# Recognizing an Arginine: A Nanobody against a DUF3006 Domain-Containing Protein

An arginine is the most distinctive feature of this site. It offers a binder a positive charge, a long chain to pack against and several chances to hydrogen-bond, and it lies beside a greasy patch. The target is a DUF3006 domain-containing protein from Exiguobacterium, and the binder is a nanobody. The structures and the outcomes were all computed, none measured: each effect was called from a structure prediction model's own confidence in the interface.

Target: MVTFTGYIVELEPTRMRVAPNLDANPFDGIVFHWEEPLREDETPLAVGQQVRVEHDEKMTRSLPPQATAHRIDVL

Starting nanobody: QVQLVESGGGLVQAGGSLRLSCAASRSKESPLVMGWYRQAPGKQRELVADIFINGLIIYADSVKGRFTIARDNAKNTAYLQMNSLKPEDTAVYYCNASPDSDYDNWLWGQGTQVTVSS

Backbone model:
Amino acid sequence: MVTFTGYIVELEPTRMRVAPNLDANPFDGIVFHWEEPLREDETPLAVGQQVRVEHDEKMTRSLPPQATAHRIDVL
Amino acid sequence: QVQLVESGGGLVQAGGSLRLSCAASRSKESPLVMGWYRQAPGKQRELVADIFINGLIIYADSVKGRFTIARDNAKNTAYLQMNSLKPEDTAVYYCNASPDSDYDNWLWGQGTQVTVSS
């Protein structure tokens, strides 16, 4: 299991890009995607939040890499 | 053909440190990703650390805070500093490089034994 901590810099309903810094360029960070209802009973995500994401080891070998999130915690 | 040349393994007591190196010889360009995977007897090969050409670093949770990966793109070389080693870190460590986004071009080193005695 792999955990990544960073800031939400782009956000869509079941996809987000999380980067180490808020002033990230488009290639920084990791794009996470997930299936509903991963966060059914939780406060909505927002750009600028710091999150900890648990994800698979498997990631695309791209910039940014893409991975499947299994847990998202707002810090 | 690009070849991965590994070095730095060995036997160390628990709490000790080792530094692994992996050079991507004959590569004209820096690999998109360099990293290490490890395999203990009877287990599947697992991620240890990846470092992307843009500086993104991913660690397995089991090594965070103890291992540090870095790369020198001028030498096409990655380094894994392993501190606070535990017997559970005993494995063959395989350097991995991905020259581009094509999954079929994953390259593997021949492996370096790391043994941590209690």

Residues are numbered sequentially along each chain, not by an antibody scheme. The arginine is the target's R61. In the starting model, the binder's D50 formed a salt bridge with it, while L32, V33, S98 and W106 packed against it and Y37 hydrogen-bonded to it. Nearby, binder residues F52, L56 and I58 covered the target's F4, I30, L63, P65 and M59. At the edge, the binder's D61 and K64 held the target's first strand around T3.

## D50N

The first mutation was in CDR2, where D50 paired its negative charge with the target's R61. Asparagine is nearly the same size but neutral. Due to D50N, the interaction was predicted to be undermined. The variant's complex was not placed with confidence, so its contacts cannot be read. The likely reason is the lost charge, since an amide cannot form a salt bridge with arginine. The starting design remained the parent sequence.

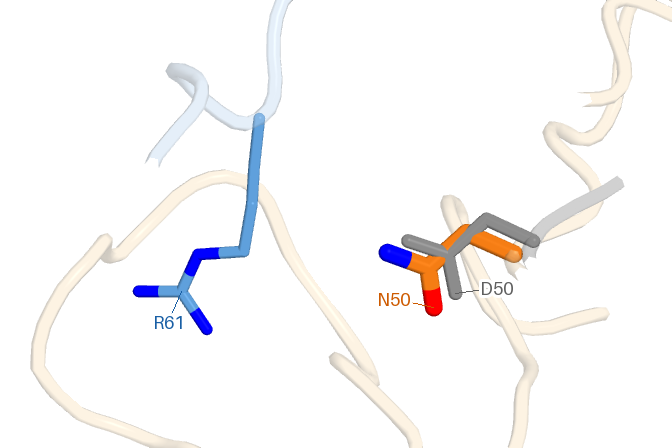
Close-up of D50N beside the target's R61, with the old side chain in gray, the new one in orange and the target in blue. Each close-up shows one of several predicted models, with close polar atoms joined by dashes; some don't hold up in repeat predictions, and the text doesn't count them.

## W106R

In CDR3, W106 packed its aromatic ring on the target's R61. The mutation put a second arginine there. The computed binding call for W106R against the target was a large gain. The contacts do not explain it: R106 sat near R61 with like charge, and Y37 lost its hydrogen bond to R61. On the other side of the ledger, the binder's Y103 now packed on the target's K58, and E46 no longer sat close to the like-charged E57. W106R was carried into the parent sequence.

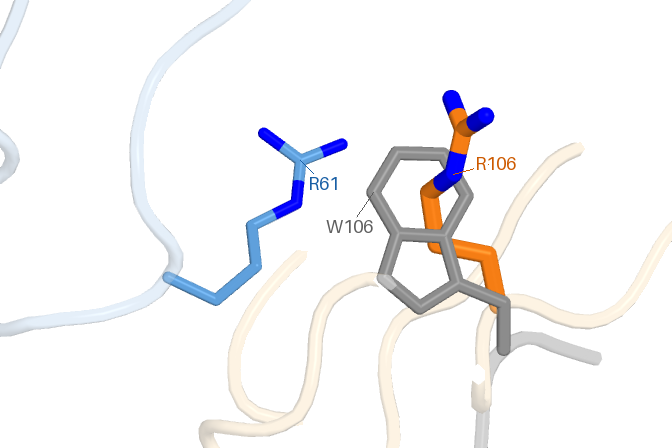
Close-up of W106R beside the target's R61.

## N54S

N54, in CDR2, hydrogen-bonded through its side chain to the backbone of the target's F27 and packed on L63. Serine is also polar, but shorter. N54S was modelled to render the binder far less potent at binding the target than the parent sequence. No reliable pose came with the prediction. Serine's shorter reach probably cost it some of these contacts. The parent sequence was unchanged.

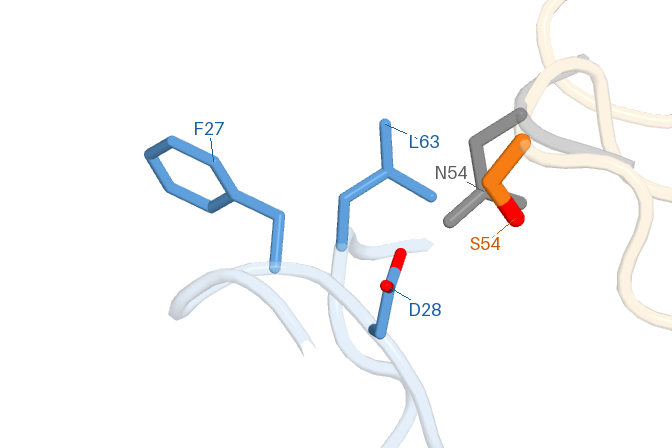
Close-up of N54S near the target's F27, D28 and L63.

## S101D

S101, in CDR3, made only marginal contact with the target's R61. The mutation introduced an acid. Due to S101D, the interaction was predicted to be reinforced, by a plain margin. The backbone of D101 hydrogen-bonded with the backbone of R61, the residue packed on S62, and the binder's F52 now reached R61 as well. A negative charge near an arginine is plausibly favorable, although no salt bridge appeared. S101D joined W106R in the parent sequence.

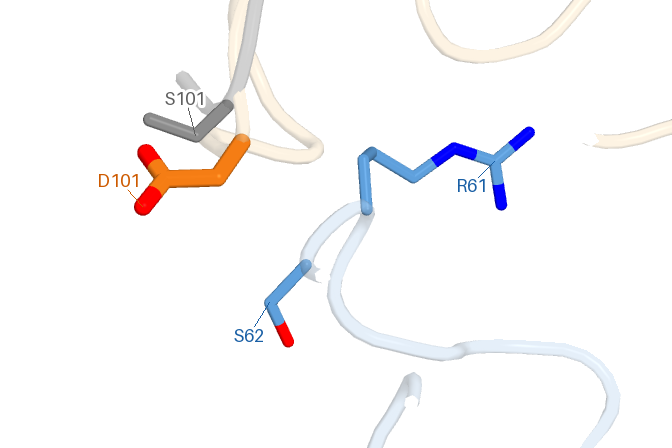
Close-up of S101D beside the target's R61 and S62.

## F52G

F52, in CDR2, packed on the target's R61, L63 and P65. Glycine has no side chain at all. The modelled binding call for F52G against the target was a large loss. The variant had no dependable pose of its own, but the inference is simple: without the ring, nothing at this position could cover the greasy patch. The parent sequence kept F52.

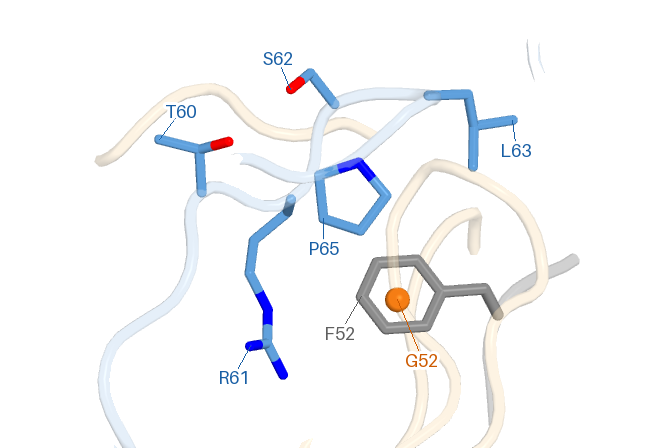
Close-up of F52G, laid onto the earlier design's pose, near the target's T60, R61, S62, L63 and P65.

## N54Q

Position 54 was varied again, this time with a longer side chain carrying the same amide. In the current parent sequence, N54 packed on the target's L63. N54Q was expected to render the binder less potent at binding the target than the parent sequence. Q54 still packed on L63, but F52 lost its contacts with R61 and L63, and D101 lost its backbone hydrogen bond with R61. The extra length may have disturbed the neighboring contacts. N54 stayed.

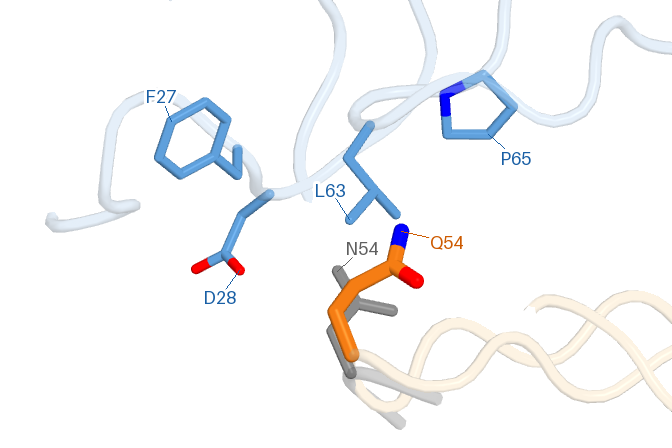
Close-up of N54Q near the target's F27, D28, L63 and P65.

## N96M

N96, at the start of CDR3, only grazed the target's R61. The mutation exchanged a polar side chain for a flexible, greasy one. Due to N96M, the interaction was predicted to be essentially undisturbed. M96 grazed R61 just as N96 had, which suggests that the position contributes little. The mutation was not carried forward.

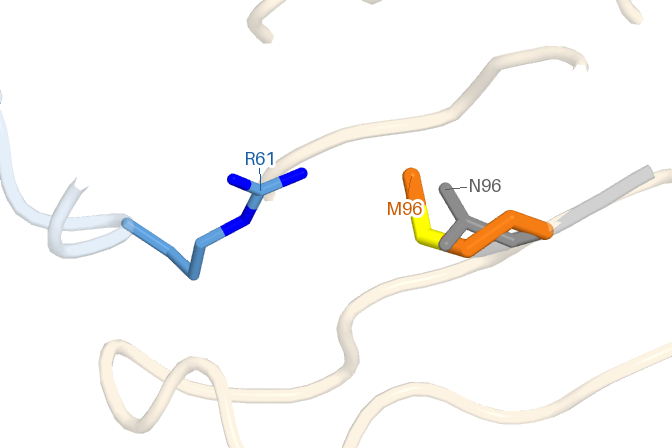
Close-up of N96M near the target's R61.

## L56V

L56, in CDR2, packed on the target's F4, I30 and P65. Valine is also hydrophobic, but smaller. The predicted binding call for L56V against the target was a large loss. The model settled on no trustworthy arrangement, so the lost contacts can only be presumed. Valine was probably too small to fill the space leucine had occupied. L56 was retained.

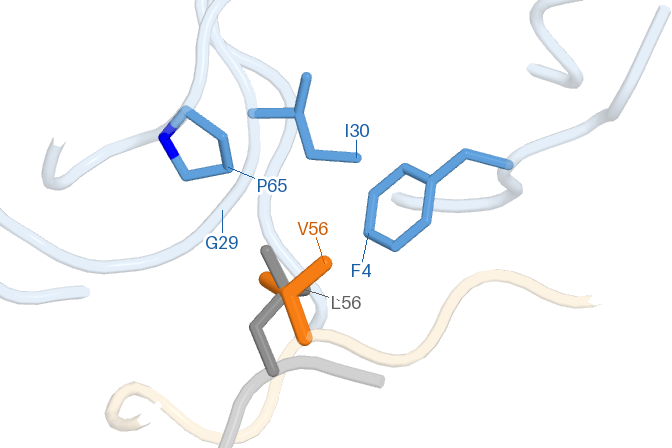
Close-up of L56V near the target's F4, G29, I30 and P65.

## R106E

Position 106 was revisited with the opposite charge. R106 by now had only slight contact with the target's R61. R106E was modelled to render the binder less potent at binding the target than the parent sequence. E106 touched R61 no more than R106 had. L32 gained packing on R61 and L63, but F52 withdrew from R61, and D101 lost both its backbone hydrogen bond with R61 and its packing on S62. Those losses may account for the result; opposite charge alone evidently did not secure a gain. R106 stayed.

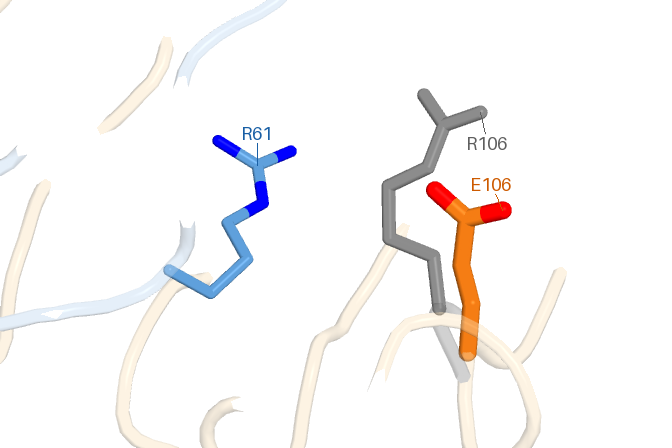
Close-up of R106E beside the target's R61.

## I53V

I53, in CDR2, lightly touched the target's L63. Valine is one carbon smaller. Due to I53V, the interaction was predicted to be undermined. V53 touched L63 just as lightly, so the contacts leave the loss unexplained; a little less hydrophobic surface is a possible cause. The parent sequence kept I53.

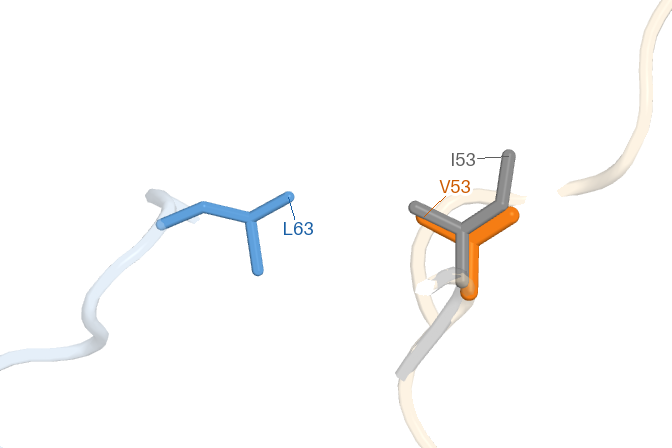
Close-up of I53V near the target's L63.

## P99L

P99, in CDR3, had no lasting contact with the target. Leucine replaced a rigid ring with a flexible hydrophobic chain. The computed binding call for P99L against the target was a gain. L99 made no lasting contact either. The one new contact was elsewhere, where the binder's L47 packed on the target's V2. An indirect effect on the loop is possible, but the contacts do not establish one. P99L joined W106R and S101D in the parent sequence.

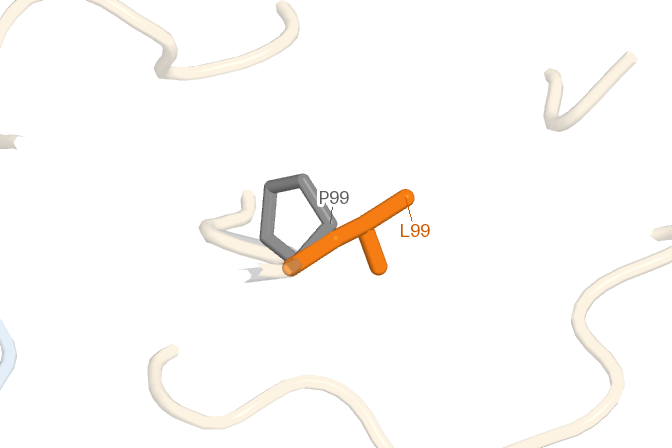
Close-up of P99L, with no target residue close enough to be drawn.

## Y103P

Y103, in CDR3, packed on the target's K58 and R61. Proline is smaller and has no aromatic ring. Y103P was predicted to render the binder far less potent at binding the target than the parent sequence. P103 kept no steady contact. F52 also lost R61, L47 lost V2, and E46 again sat near the like-charged E57. The missing aromatic surface, which suits the long side chains of lysine and arginine, is the likely reason. Y103 stayed.

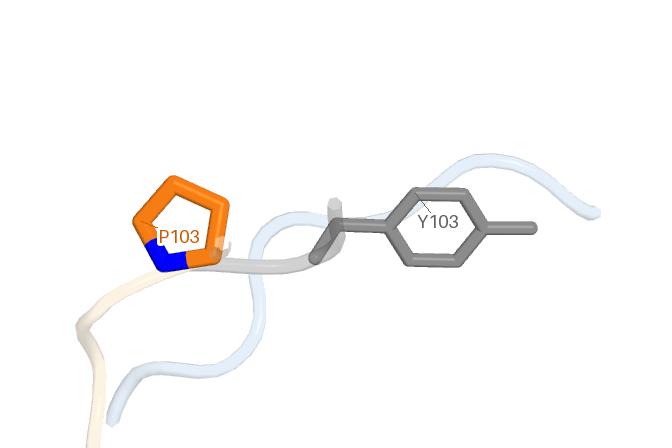
Close-up of Y103P, with the old binder laid onto the new pose and no target residue close enough to be drawn.

## S30K

S30, in CDR1, had no steady contact with the target. The mutation added a long, positively charged side chain. Due to S30K, the interaction was predicted to be about as strong as before. K30 found no steady partner either, which fits a position outside the interface. The parent sequence was unchanged.

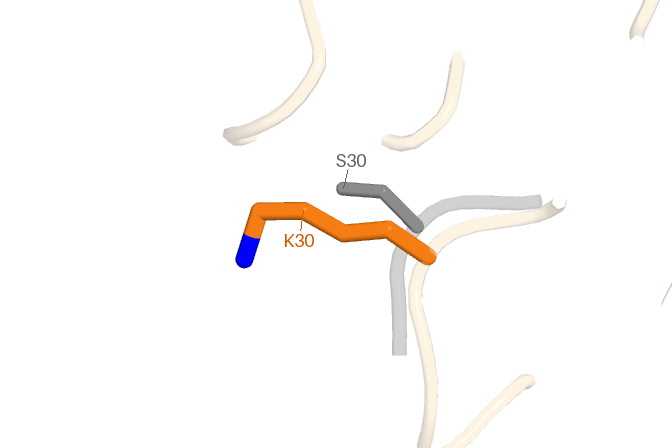
Close-up of S30K, with no target residue close enough to be drawn.

## I58T

I58, in CDR2, packed on the target's F4 and M59. Threonine is smaller and partly polar. The modelled binding call for I58T against the target was a loss. T58 kept M59 but gave up F4, and L47 lost V2, although F52 gained M59. A hydroxyl group is probably a poor substitute for hydrocarbon against these greasy neighbors. I58 was kept.

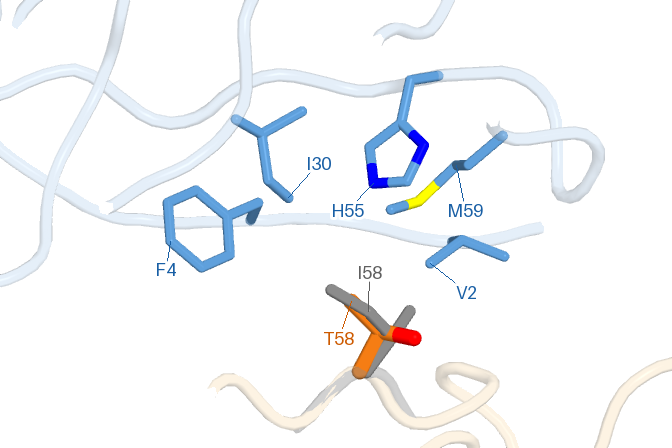
Close-up of I58T near the target's V2, F4, I30, H55 and M59.

## L56I

Position 56 was tried again with an isomer of leucine, equal in size but branched closer to the backbone. L56 packed on the target's F4, I30 and P65. L56I was expected to render the binder less potent at binding the target than the parent sequence. I56 kept F4 and I30 and added P20 and G29, but lost P65. L47 lost its backbone hydrogen bond to E57, and F52 lost R61. Leucine's shape appears to suit this spot better. L56 stayed.

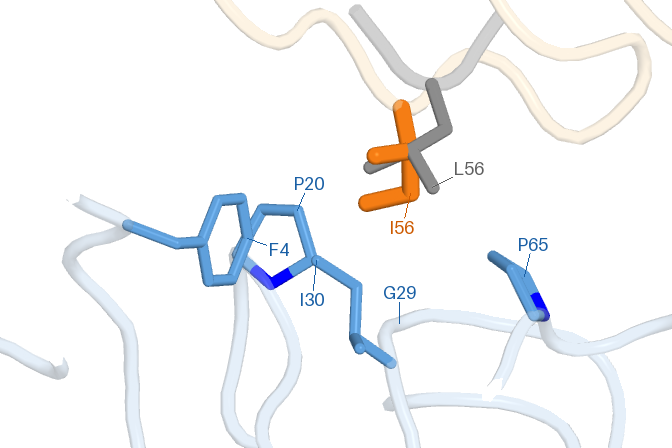
Close-up of L56I near the target's F4, P20, G29, I30 and P65.

## S98N

S98, in CDR3, both hydrogen-bonded to and packed on the target's R61. Asparagine is polar too, but larger. Due to S98N, the interaction was predicted to be undermined. N98 kept both contacts, so they do not explain the loss; the added bulk may have fitted poorly. S98 was retained.

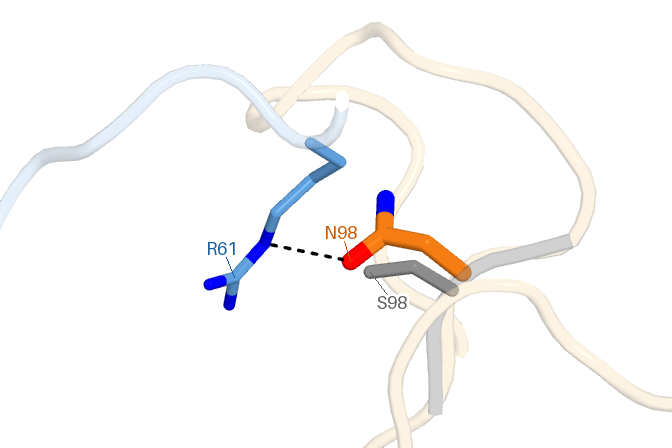
Close-up of S98N beside the target's R61.

## The final design

The best design overall was the parent sequence carrying W106R, S101D and P99L. It was predicted to bind far better than the starting nanobody.

Final nanobody: QVQLVESGGGLVQAGGSLRLSCAASRSKESPLVMGWYRQAPGKQRELVADIFINGLIIYADSVKGRFTIARDNAKNTAYLQMNSLKPEDTAVYYCNASLDDDYDNRLWGQGTQVTVSS

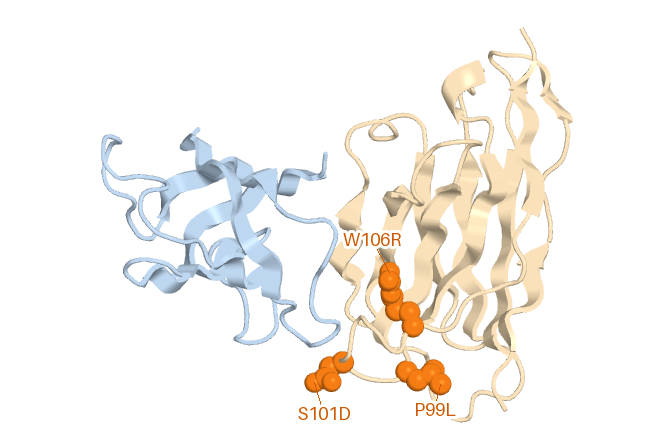
The whole final complex, with the target in pale blue, the binder in pale orange and the side chains that differ from the start as orange spheres.

## What this target wants from a binder

The predictions favor surrounding the target's R61 with complementary chemistry. Position 50 wants an acid, since its neutral look-alike was predicted to be worse. Position 101 favored aspartate over serine, and position 103 an aromatic ring over proline. Position 98 favored a small serine over asparagine.

The greasy patch wants well-fitted hydrophobic side chains: phenylalanine at 52, isoleucine at 58, and leucine at 56, where both valine and isoleucine fell short. Position 54 favored asparagine over a shorter and a longer polar side chain.

Two lessons need caution. Arginine at 106 was favored over both tryptophan and glutamate, despite the like charge of R61, and leucine at 99 helped without touching the target. Neither should be read as a general rule. D61 and K64, which grip the target's T3, were never varied, so their importance is only presumed.

What to avoid, on these predictions, is neutralizing the acid at 50, trimming the hydrophobic side chains of CDR2, or assuming that a preserved contact means preserved binding.